Shaping an antibody Fv against the helical face of VHS1022

The chemical problem on this face of the VHS1022 protein is that small nonpolar side chains lie among charged and polar ones. A binder has to cover the greasy parts of the helices while leaving the polar groups either a partner or access to water.

Target sequence: MFNVQIINARNLAKKGANLVSTAQINNANRETLESVVKLADRAQELYAIVKESEGGEIPANIKSFIRNADNLRKDYSARAIDPAYSRPERATFETLGNDLSVIVRLAAEIK

Starting Fv: VH: EVQLVESGGGLVKPGGSLKLSCAASGFYFDLFEMSWVRQSPEKRLEWVAEVNKDGSEKYYPDTLTGRFTISRDNAKNTLYLEMTSLRSEDTAMYYCASEKPGLNYWGQGTLVTVSA VL: DIVMTQSPSSLAVSVGEKVTMSCRSSQSLESKRLPGPALAWFQQKPGQSPKMLIYWGDTRASGVPDRFTGSGSGTDFTLTISSVQAEDLAVYYCKQTFYPQTFGGGTKLEIK

In silico complex, binder last:
């Protein structure tokens, strides 16, 4: 049913907003916060597109979203074990990387 | 720790002017839209103004347009509200706030009293 | 402007009780862009500034306990506290987030 696409896109937008909150609460650096804010904005834009299409064809920008989210996930997963970062910084990257794993899977499930 | 600290409130006569400031710290100020919200003595909340991240777009309710001006200085991490032609109904606690979906910070407020 | 009407204006309950409060808008808050209604709930404890609890009608802000639930659509919205705690003593406001933003008049929650 096409309502499932809309529901999944809505949940993706909510997960994006949560990612920003997590980054800010954990004192992520500017680069990190800018990256997660941009991703969250894209998730909200994706929802608007999916809602206007009434669950029709999946727009090409979903593939771009997934690629961008997975690139951030890989980057933060690598930073989470990089001894050049402090213990609090590594914990923040681990948390964000885990959240991004959920985001990537949720986005892949849109249809 | 995120802090928003308002200042510049005080007692002013009707017709007067006042400029409020809000000093921000603990977050990257220029990544957030900022707003002013006031709370009357009767505890009613009223949105007063909003400004986008770079200060280029400013929004007000129709009743305040022309009397109030919001602005920001991102180099100083400071939000401003310039108020003119003040009236007794402008008496309120003025809060600055930063807003993102799910992420909302408010200061403790600065009191403006407009009284003859 | 969209008028927001909250009810009841006040209520008092004992710790552990369920509380439901209402927010009605003069126009639909359904959005073409937002992933939920343009409706947020705020808590203001005595002597404090407001704090966001719920956004997009039903989505809890970070750090908000799961006993707080937002629901509703269109013009009729509800905030529910499933098991009230002593620290929940506050005034609760709804706000619609279209332009110009407007708040409801608040519901004062007291603990017996």
């Amino acid at each position: 049913m096409f309502n499932v696409q809309i529901i999944n896109a809505r949940n993706l937008a909510k997960k994006g907003a949560n990612l920003v909150s997590t980054a800010q609460i954990n004192n992520a650096n500017r680069e990190t916060l800018e990256s997660v804010v941009k991703l969250a904005d894209r998730a909200q834009e994706l929802y608007a597109i999916v809602k206007e299409s009434e669950g029709g064809e999946i727009p090409a920008n979903i593939k771009s979203f997934i690629r961008n989210a997975d690139n951030l996930r890989k980057d933060y997963s690598a930073r989470a074990i990089d001894p050049a970062y402090s213990r609090p910084e590594r914990a923040t990257f681990e948390t964000l990387g885990n959240d991004l794993s959920v985001i990537v899977r949720l986005a892949a499930e849109i249809k | 720790e995120v802090q928003l600290v308002e200042s510049g409130g005080g007692l002013v006569k009707p017709g007067g002017s006042l400029k409020l400031s809000c000093a921000a710290s603990g977050f990257y100020f220029d990544l957030f839209e900022m707003s002013w919200v006031r709370q009357s003595p009767e505890k009613r909340l009223e949105w007063v103004a909003e400004v986008n991240k770079d200060g280029s777009e400013k929004y007000y309710p129709d009743t305040l347009t022309g009397r109030f001006t919001i602005s920001r200085d991102n180099a100083k991490n400071t939000l401003y509200l310039e108020m003119t032609s003040l009236r007794s109904e402008d008496t309120a606690m003025y809060y600055c706030a930063s807003e993102k979906p799910g992420l909302n910070y408010w200061g403790q407020g600065t009191l403006v009293t407009v009284s003859a | 402007d969209i008028v927001m009407t909250q009810s009841p204006s006040s209520l008092a309950v004992s710790v552990g009780e369920k509380v439901t409060m209402s927010c009605r808008s003069s126009q639909s808050l359904e959005s073409k862009r937002l992933p939920g209604p343009a409706l947020a709930w705020f808590q203001q404890k005595p002597g404090q500034s407001p704090k966001m609890l719920i956004y997009w009608g039903d989505t809890r802000a970070s750090g908000v306990p799961d006993r707080f639930t937002g629901s509703g659509s269109g013009t009729d919205f509800t905030l529910t506290i499933s098991s009230v705690q002593a620290e929940d003593l506050a005034v609760y406001y709804c706000k619609q987030t279209f332009y110009p933003q407007t708040f409801g008049g608040g519901t004062k929650l007291e603990i017996k």

The structures and binding effects described here all come from computation, and none has been measured. Numbering is sequential along each chain. Antibody residues are labelled heavy or light, and unlabelled residues are the target's.

1. Changing light tyrosine 55 to glycine is expected to decrease binding relative to the starting design. The framework ring lies against Ala17, and glycine keeps no steady contact. A salt bridge appears between heavy Lys53 and Asp41, but apparently does not make up for the missing ring.

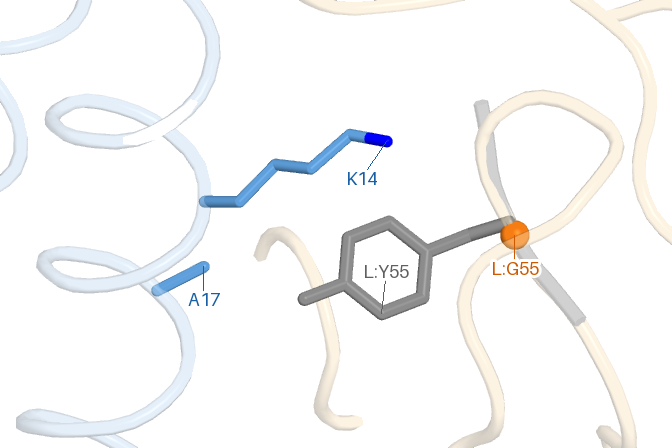
Light tyrosine 55 to glycine near Lys14 and Ala17, with the old side chain gray, the new one orange and target residues blue. Dashes in these pictures mark polar contacts in a single prediction; the discussion ignores those that don't recur across predictions.

2. What light leucine 34 to glutamine does is boost predicted binding, and the change is kept. Either side chain only grazes Gln44 and Tyr47, so the benefit may come from CDR-L1 settling differently. The light Arg33 backbone gains a hydrogen bond to Gln44 and light Pro35 reaches Lys14, while light Ser31 loses its backbone bond to Lys51.

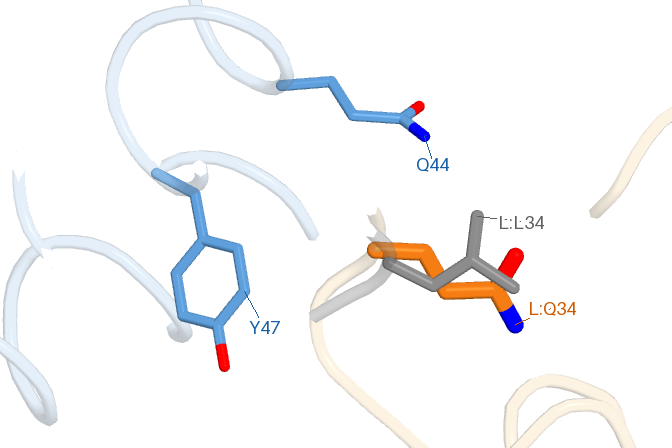
Light leucine 34 to glutamine, with Gln44 and Tyr47.

3. The heavy leucine 103 to valine variant shows reduced binding in the model. From CDR-H3, leucine rests against Val20, Ser21 and Gln24, whereas valine only brushes Val20 and Gln24. Reach probably matters here, and new light-chain hydrogen bonds to Asn18 do not rescue the variant.

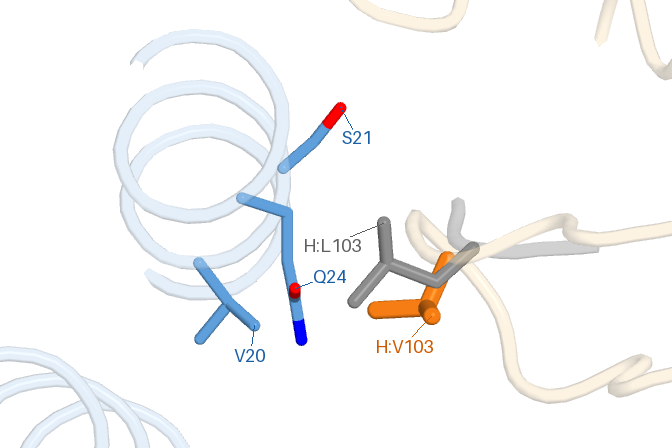
Heavy leucine 103 to valine, with Val20, Ser21 and Gln24.

4. With heavy leucine 103 to asparagine, light arginine 33 to tyrosine and light tyrosine 55 to methionine, predicted binding suffers. Asparagine trades the leucine's packing for a hydrogen bond to Gln24, light 33 loses its backbone bond to Gln44, and methionine hardly reaches Ala17. Any of these could be responsible.

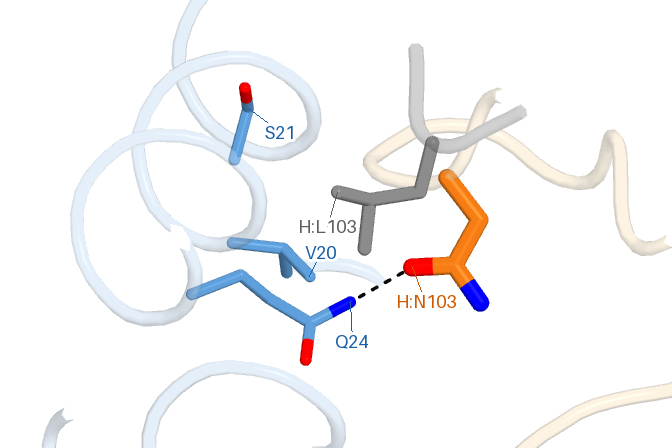
Heavy leucine 103 to asparagine, with Val20, Ser21 and Gln24.

5. Once heavy glycine 102 becomes serine, the Fv is predicted to grip about as tightly as the best design so far, which stays in place. A backbone hydrogen bond to Ser21 gives way to packing against Ala17 and Ser21, while heavy Leu103 slips off Ser21. It looks like an even exchange.

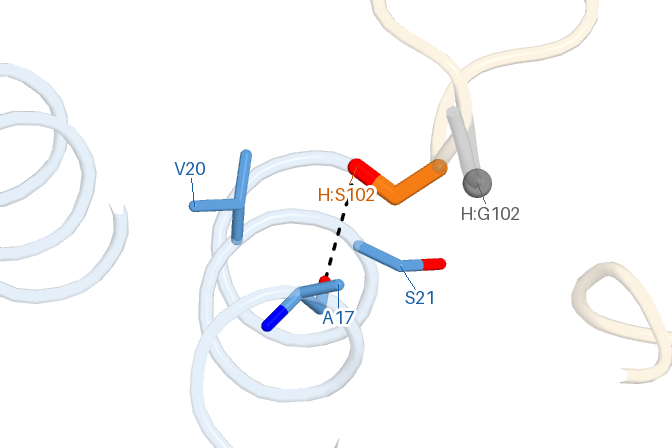
Heavy glycine 102 to serine, with Ala17, Val20 and Ser21.

6. Taking heavy phenylalanine 27 to asparagine, heavy tyrosine 28 to phenylalanine and light proline 35 to leucine is expected to decrease binding sharply. Heavy 28 reaches Leu33 but loses Asn29 and its hydrogen bond to the Arg30 backbone, although heavy Asn27 gains a backbone bond to Arg30. Leucine keeps the proline's contacts and adds Gln44 and a backbone bond to Arg10. The contacts do not explain so large a drop, though removing a proline may loosen CDR-L1.

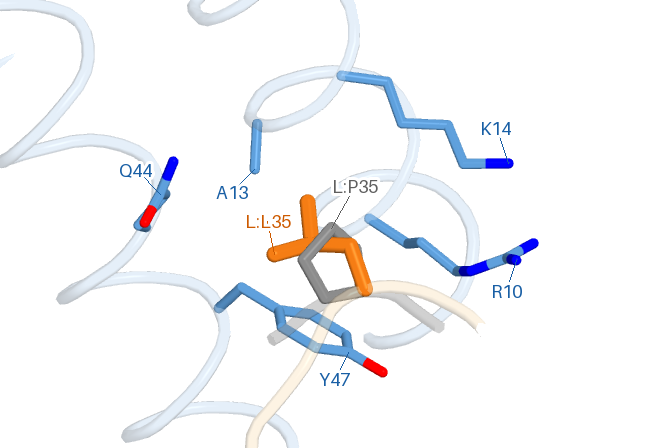
Light proline 35 to leucine, with Arg10, Ala13, Lys14, Gln44 and Tyr47.

7. Heavy tyrosine 28 to tryptophan, together with heavy tyrosine 105 to histidine, reduces computed binding. Tryptophan covers Arg30 and Leu33 but gives up Asn29 and the bond to the Arg30 backbone. The smaller histidine loses the tyrosine's hold on Gln24, so either change may contribute.

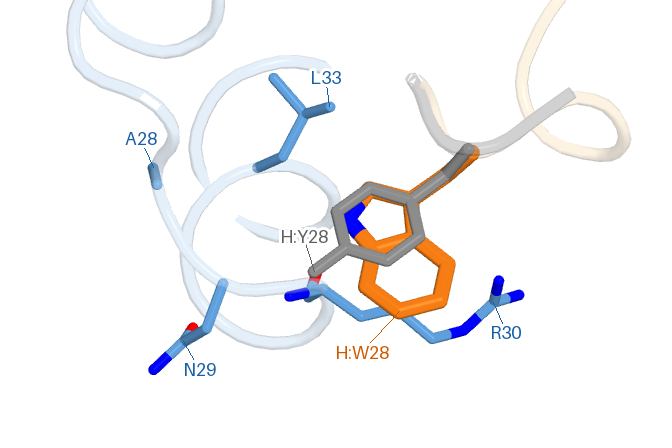
Heavy tyrosine 28 to tryptophan, with Ala28, Asn29, Arg30 and Leu33.

8. The heavy tyrosine 28 to asparagine variant shows greatly reduced binding in the model. Asparagine hydrogen-bonds to Arg30 and touches Leu33, but the Asn29 contact and the bond to the target backbone are gone. This single change suggests that a small amide cannot replace the broad ring where the target's loop meets a helix.

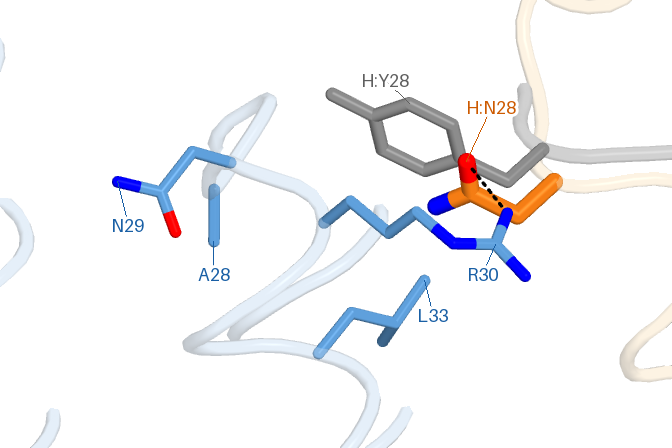
Heavy tyrosine 28 to asparagine, with Ala28, Asn29, Arg30 and Leu33.

9. As for heavy glycine 26 to tyrosine, predicted binding is essentially unaffected, and glycine stays. The backbone hydrogen bond to Gln24 disappears and tyrosine only skims that residue. Heavy Val2 moves against Gln24, perhaps compensating.

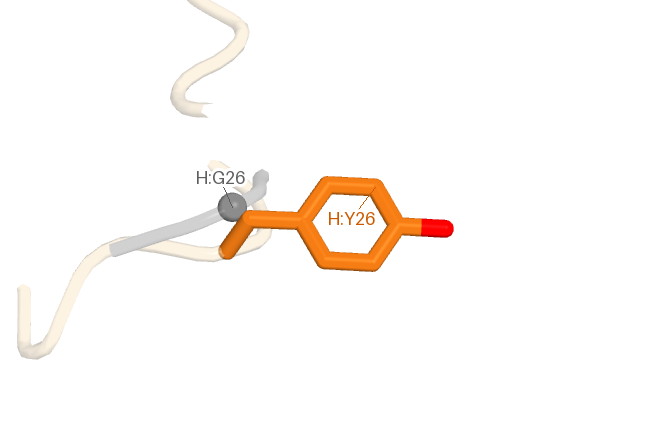
Heavy glycine 26 to tyrosine, with no target residue close enough to draw.

10. With heavy tyrosine 28 to phenylalanine, heavy proline 101 to phenylalanine and light threonine 59 to serine, the Fv is predicted to grip more tightly, and all three are carried forward. Proline makes no steady contact, whereas heavy Phe101 spreads over Ala17, Val20, Val37 and Ala40, a nonpolar patch well suited to a ring. That is the likeliest source of the gain, though it is not isolated. Heavy Phe28 keeps its packing and adds Leu33 but loses the backbone bond, and light 59 remains marginal at Lys14. Heavy Lys53 and Lys100 both pair with Asp41, while heavy Gly102 releases Ser21.

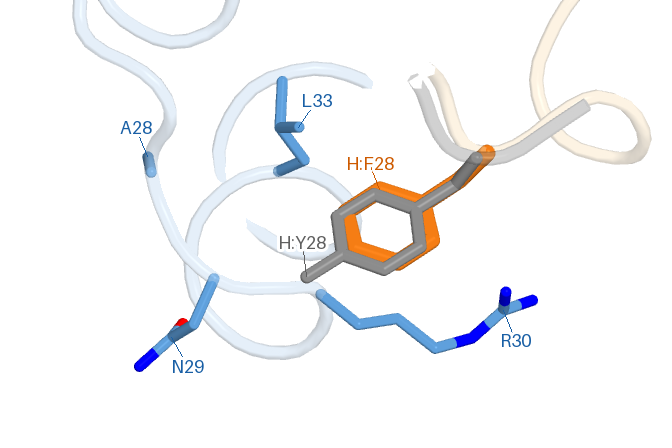
Heavy tyrosine 28 to phenylalanine, with Ala28, Asn29, Arg30 and Leu33.

11. Returning heavy phenylalanine 28 to tyrosine and changing light proline 37 to glutamine is expected to increase binding, and both are kept. The hydrogen bond to the Arg30 backbone returns, presumably through the hydroxyl, with the ring's packing intact. Light 37 has no steady contact before or after, but light Glu30 gains a salt bridge to Lys51 and light Trp56 reaches Ala13. The restored bond and a shift in CDR-L1 could both help.

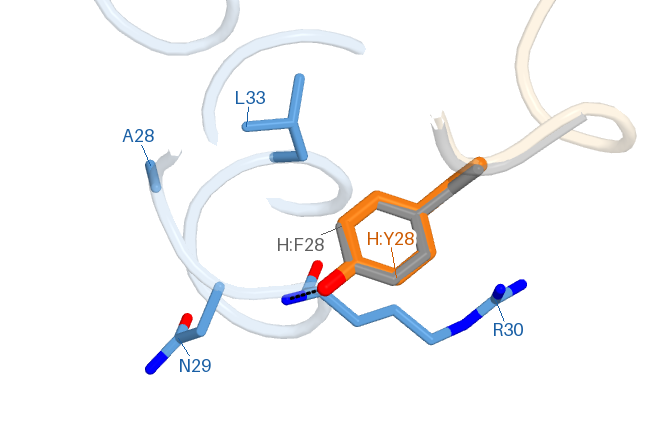
Heavy phenylalanine 28 to tyrosine, with Ala28, Asn29, Arg30 and Leu33.

12. What heavy phenylalanine 27 to tryptophan does is leave predicted binding about where it was, so it is not adopted. The larger ring turns a glancing contact with Gln24 into real packing. Heavy Phe32 picks up Leu33 as heavy Tyr28 loses it, and the net benefit seems negligible.

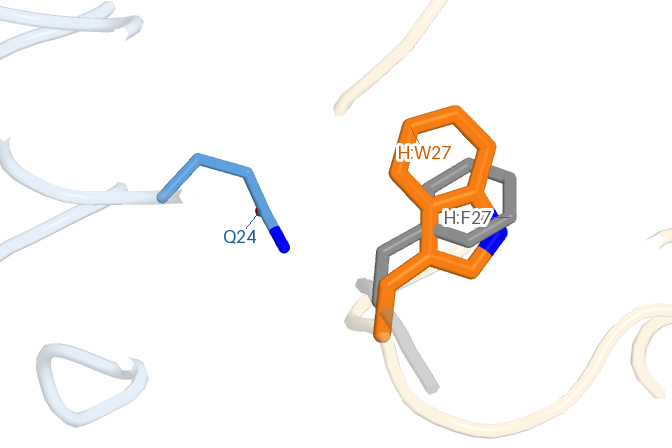
Heavy phenylalanine 27 to tryptophan, with Gln24.

13. The variant with heavy phenylalanine 27 to proline, heavy phenylalanine 101 to proline and light serine 62 to asparagine shows much weaker computed binding. Heavy Pro27 engages Arg30, and light Asn62 settles against Ser21 and Ile25. But heavy Pro101 leaves the nonpolar patch almost bare, and heavy Tyr28 loses Asn29 and its bond to the Arg30 backbone. These losses probably outweigh the new contacts.

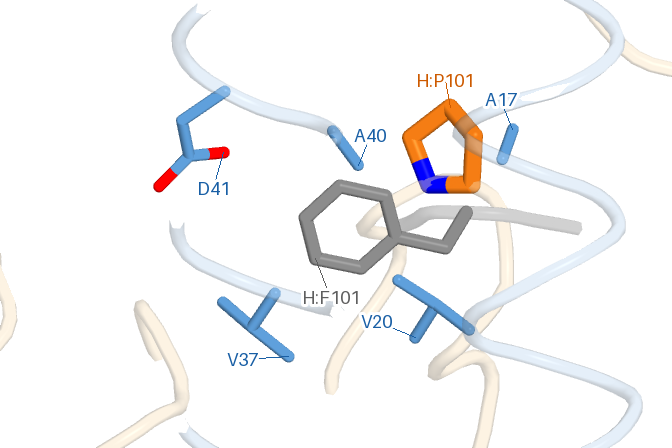
Heavy phenylalanine 101 to proline, with Ala17, Val20, Val37, Ala40 and Asp41.

14. With light glutamate 30 to aspartate, predicted binding holds level, and glutamate stays. The shorter acid loses its packing against Lys51 but keeps the salt bridge, and the light Ser31 backbone bonds to Tyr47. Side-chain length seems to matter little here.

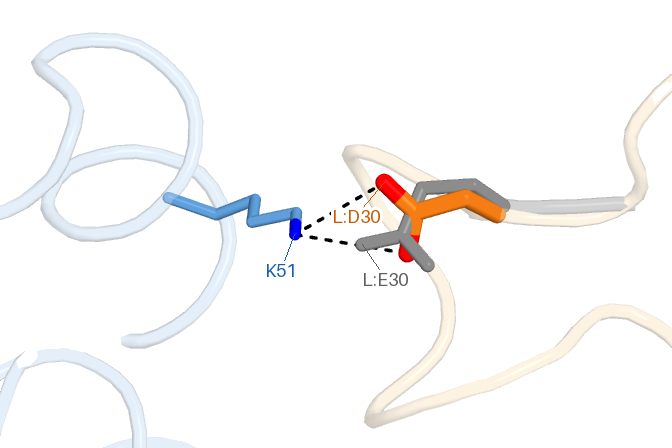
Light glutamate 30 to aspartate, with Lys51.

15. After heavy aspartate 30 to asparagine, light aspartate 58 to phenylalanine and light serine 59 to threonine, the Fv is predicted to grip far more loosely. The heavy-chain salt bridge to Arg30 becomes a neutral hydrogen bond. Light Phe58 abandons the bridge to Lys14 and only grazes Arg10, although light Thr59 leans on Lys14. The lost charge pairing is the likely cost, but its share at each site is unknown.

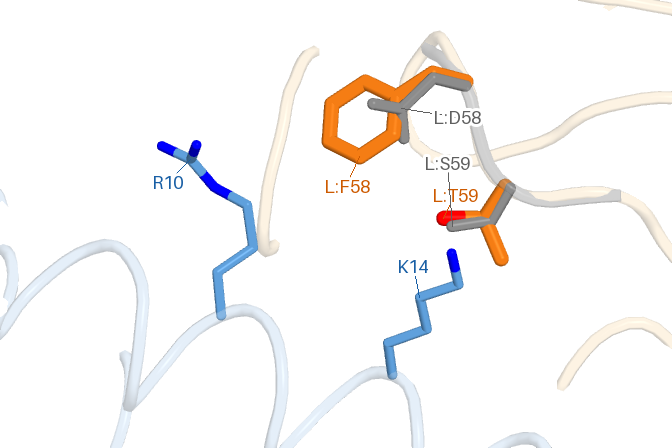
Light aspartate 58 to phenylalanine and serine 59 to threonine, with Arg10 and Lys14.

16. Changing heavy phenylalanine 27 to leucine, heavy phenylalanine 32 to tyrosine and heavy leucine 103 to aspartate is expected to decrease binding. Heavy 27 remains peripheral. Tyrosine swaps packing on Val20 for a hydrogen bond to Gln24, aspartate swaps the leucine's packing for a bond to Ser21, and heavy Phe101 drifts off Val37. Such polar bonds must compete with water, which may make them a poor trade for nonpolar cover.

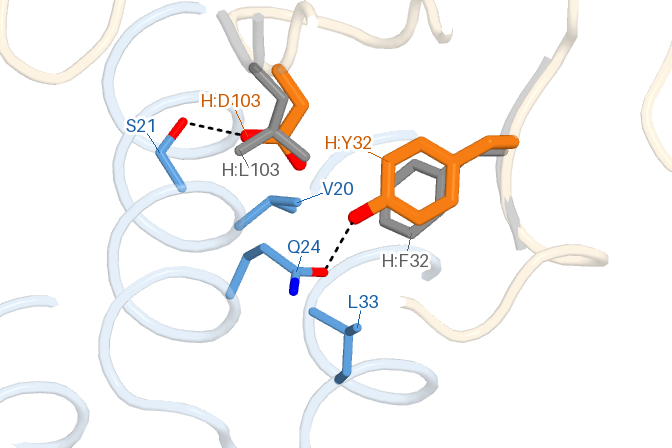
Heavy leucine 103 to aspartate and phenylalanine 32 to tyrosine, with Val20, Ser21, Gln24 and Leu33.

17. Together, heavy phenylalanine 32 to leucine, light arginine 33 to lysine and light glutamine 34 to tyrosine reduce predicted binding. Leucine loses the ring's contact with Val20, light 33 loses its backbone bond to Gln44, and light Tyr34, like glutamine, only skims Gln44 and Tyr47. Either loss could account for the result.

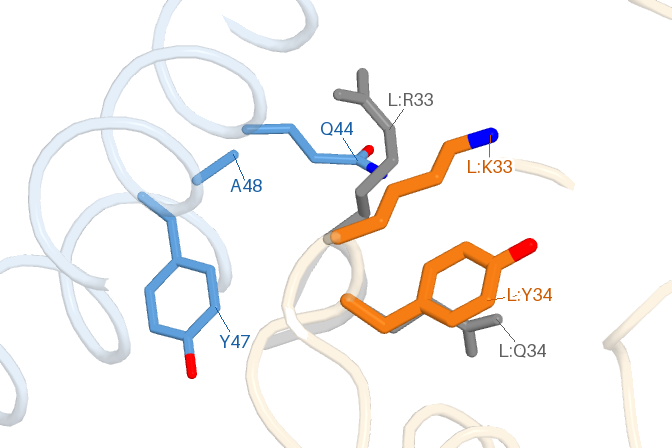
Light arginine 33 to lysine and glutamine 34 to tyrosine, with Gln44, Tyr47 and Ala48.

The best design overall comes from round 11. It differs from the start at heavy Phe101 and light Gln34, Gln37 and Ser59, and is predicted to bind far better, with a confidently modelled interface.

Final Fv: VH: EVQLVESGGGLVKPGGSLKLSCAASGFYFDLFEMSWVRQSPEKRLEWVAEVNKDGSEKYYPDTLTGRFTISRDNAKNTLYLEMTSLRSEDTAMYYCASEKFGLNYWGQGTLVTVSA VL: DIVMTQSPSSLAVSVGEKVTMSCRSSQSLESKRQPGQALAWFQQKPGQSPKMLIYWGDSRASGVPDRFTGSGSGTDFTLTISSVQAEDLAVYYCKQTFYPQTFGGGTKLEIK

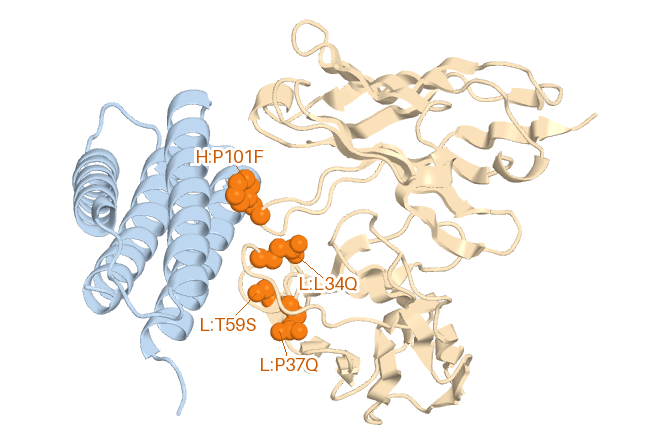
The final complex, with the target pale blue, the Fv pale orange and side chains that differ from the start as orange spheres.

The predictions favor a nonpolar center with aromatic anchors: phenylalanine at heavy 101 over Ala17, Val20, Val37 and Ala40, phenylalanine at heavy 32 on Val20, and tyrosine at heavy 28, covering Asn29, Arg30 and Leu33 while bonding to the backbone. Heavy 103 does best with leucine's reach and light 55 with its tyrosine. Light Pro35 and Trp56 cover the region around Ala13, with glutamine preferred to leucine at light 34.

Around this center, the favored designs match charges, with acids at heavy 30 for Arg30, light 58 for Lys14 and light 30 for Lys51, and heavy Lys53 and Lys100 facing Asp41. The predictions argue against shrinking the anchors, removing the acids opposite Arg30 and Lys14, or trading packing for a lone hydrogen bond, though much of that evidence comes from combined changes. Extra bulk at heavy 26 or 27 brings no predicted gain.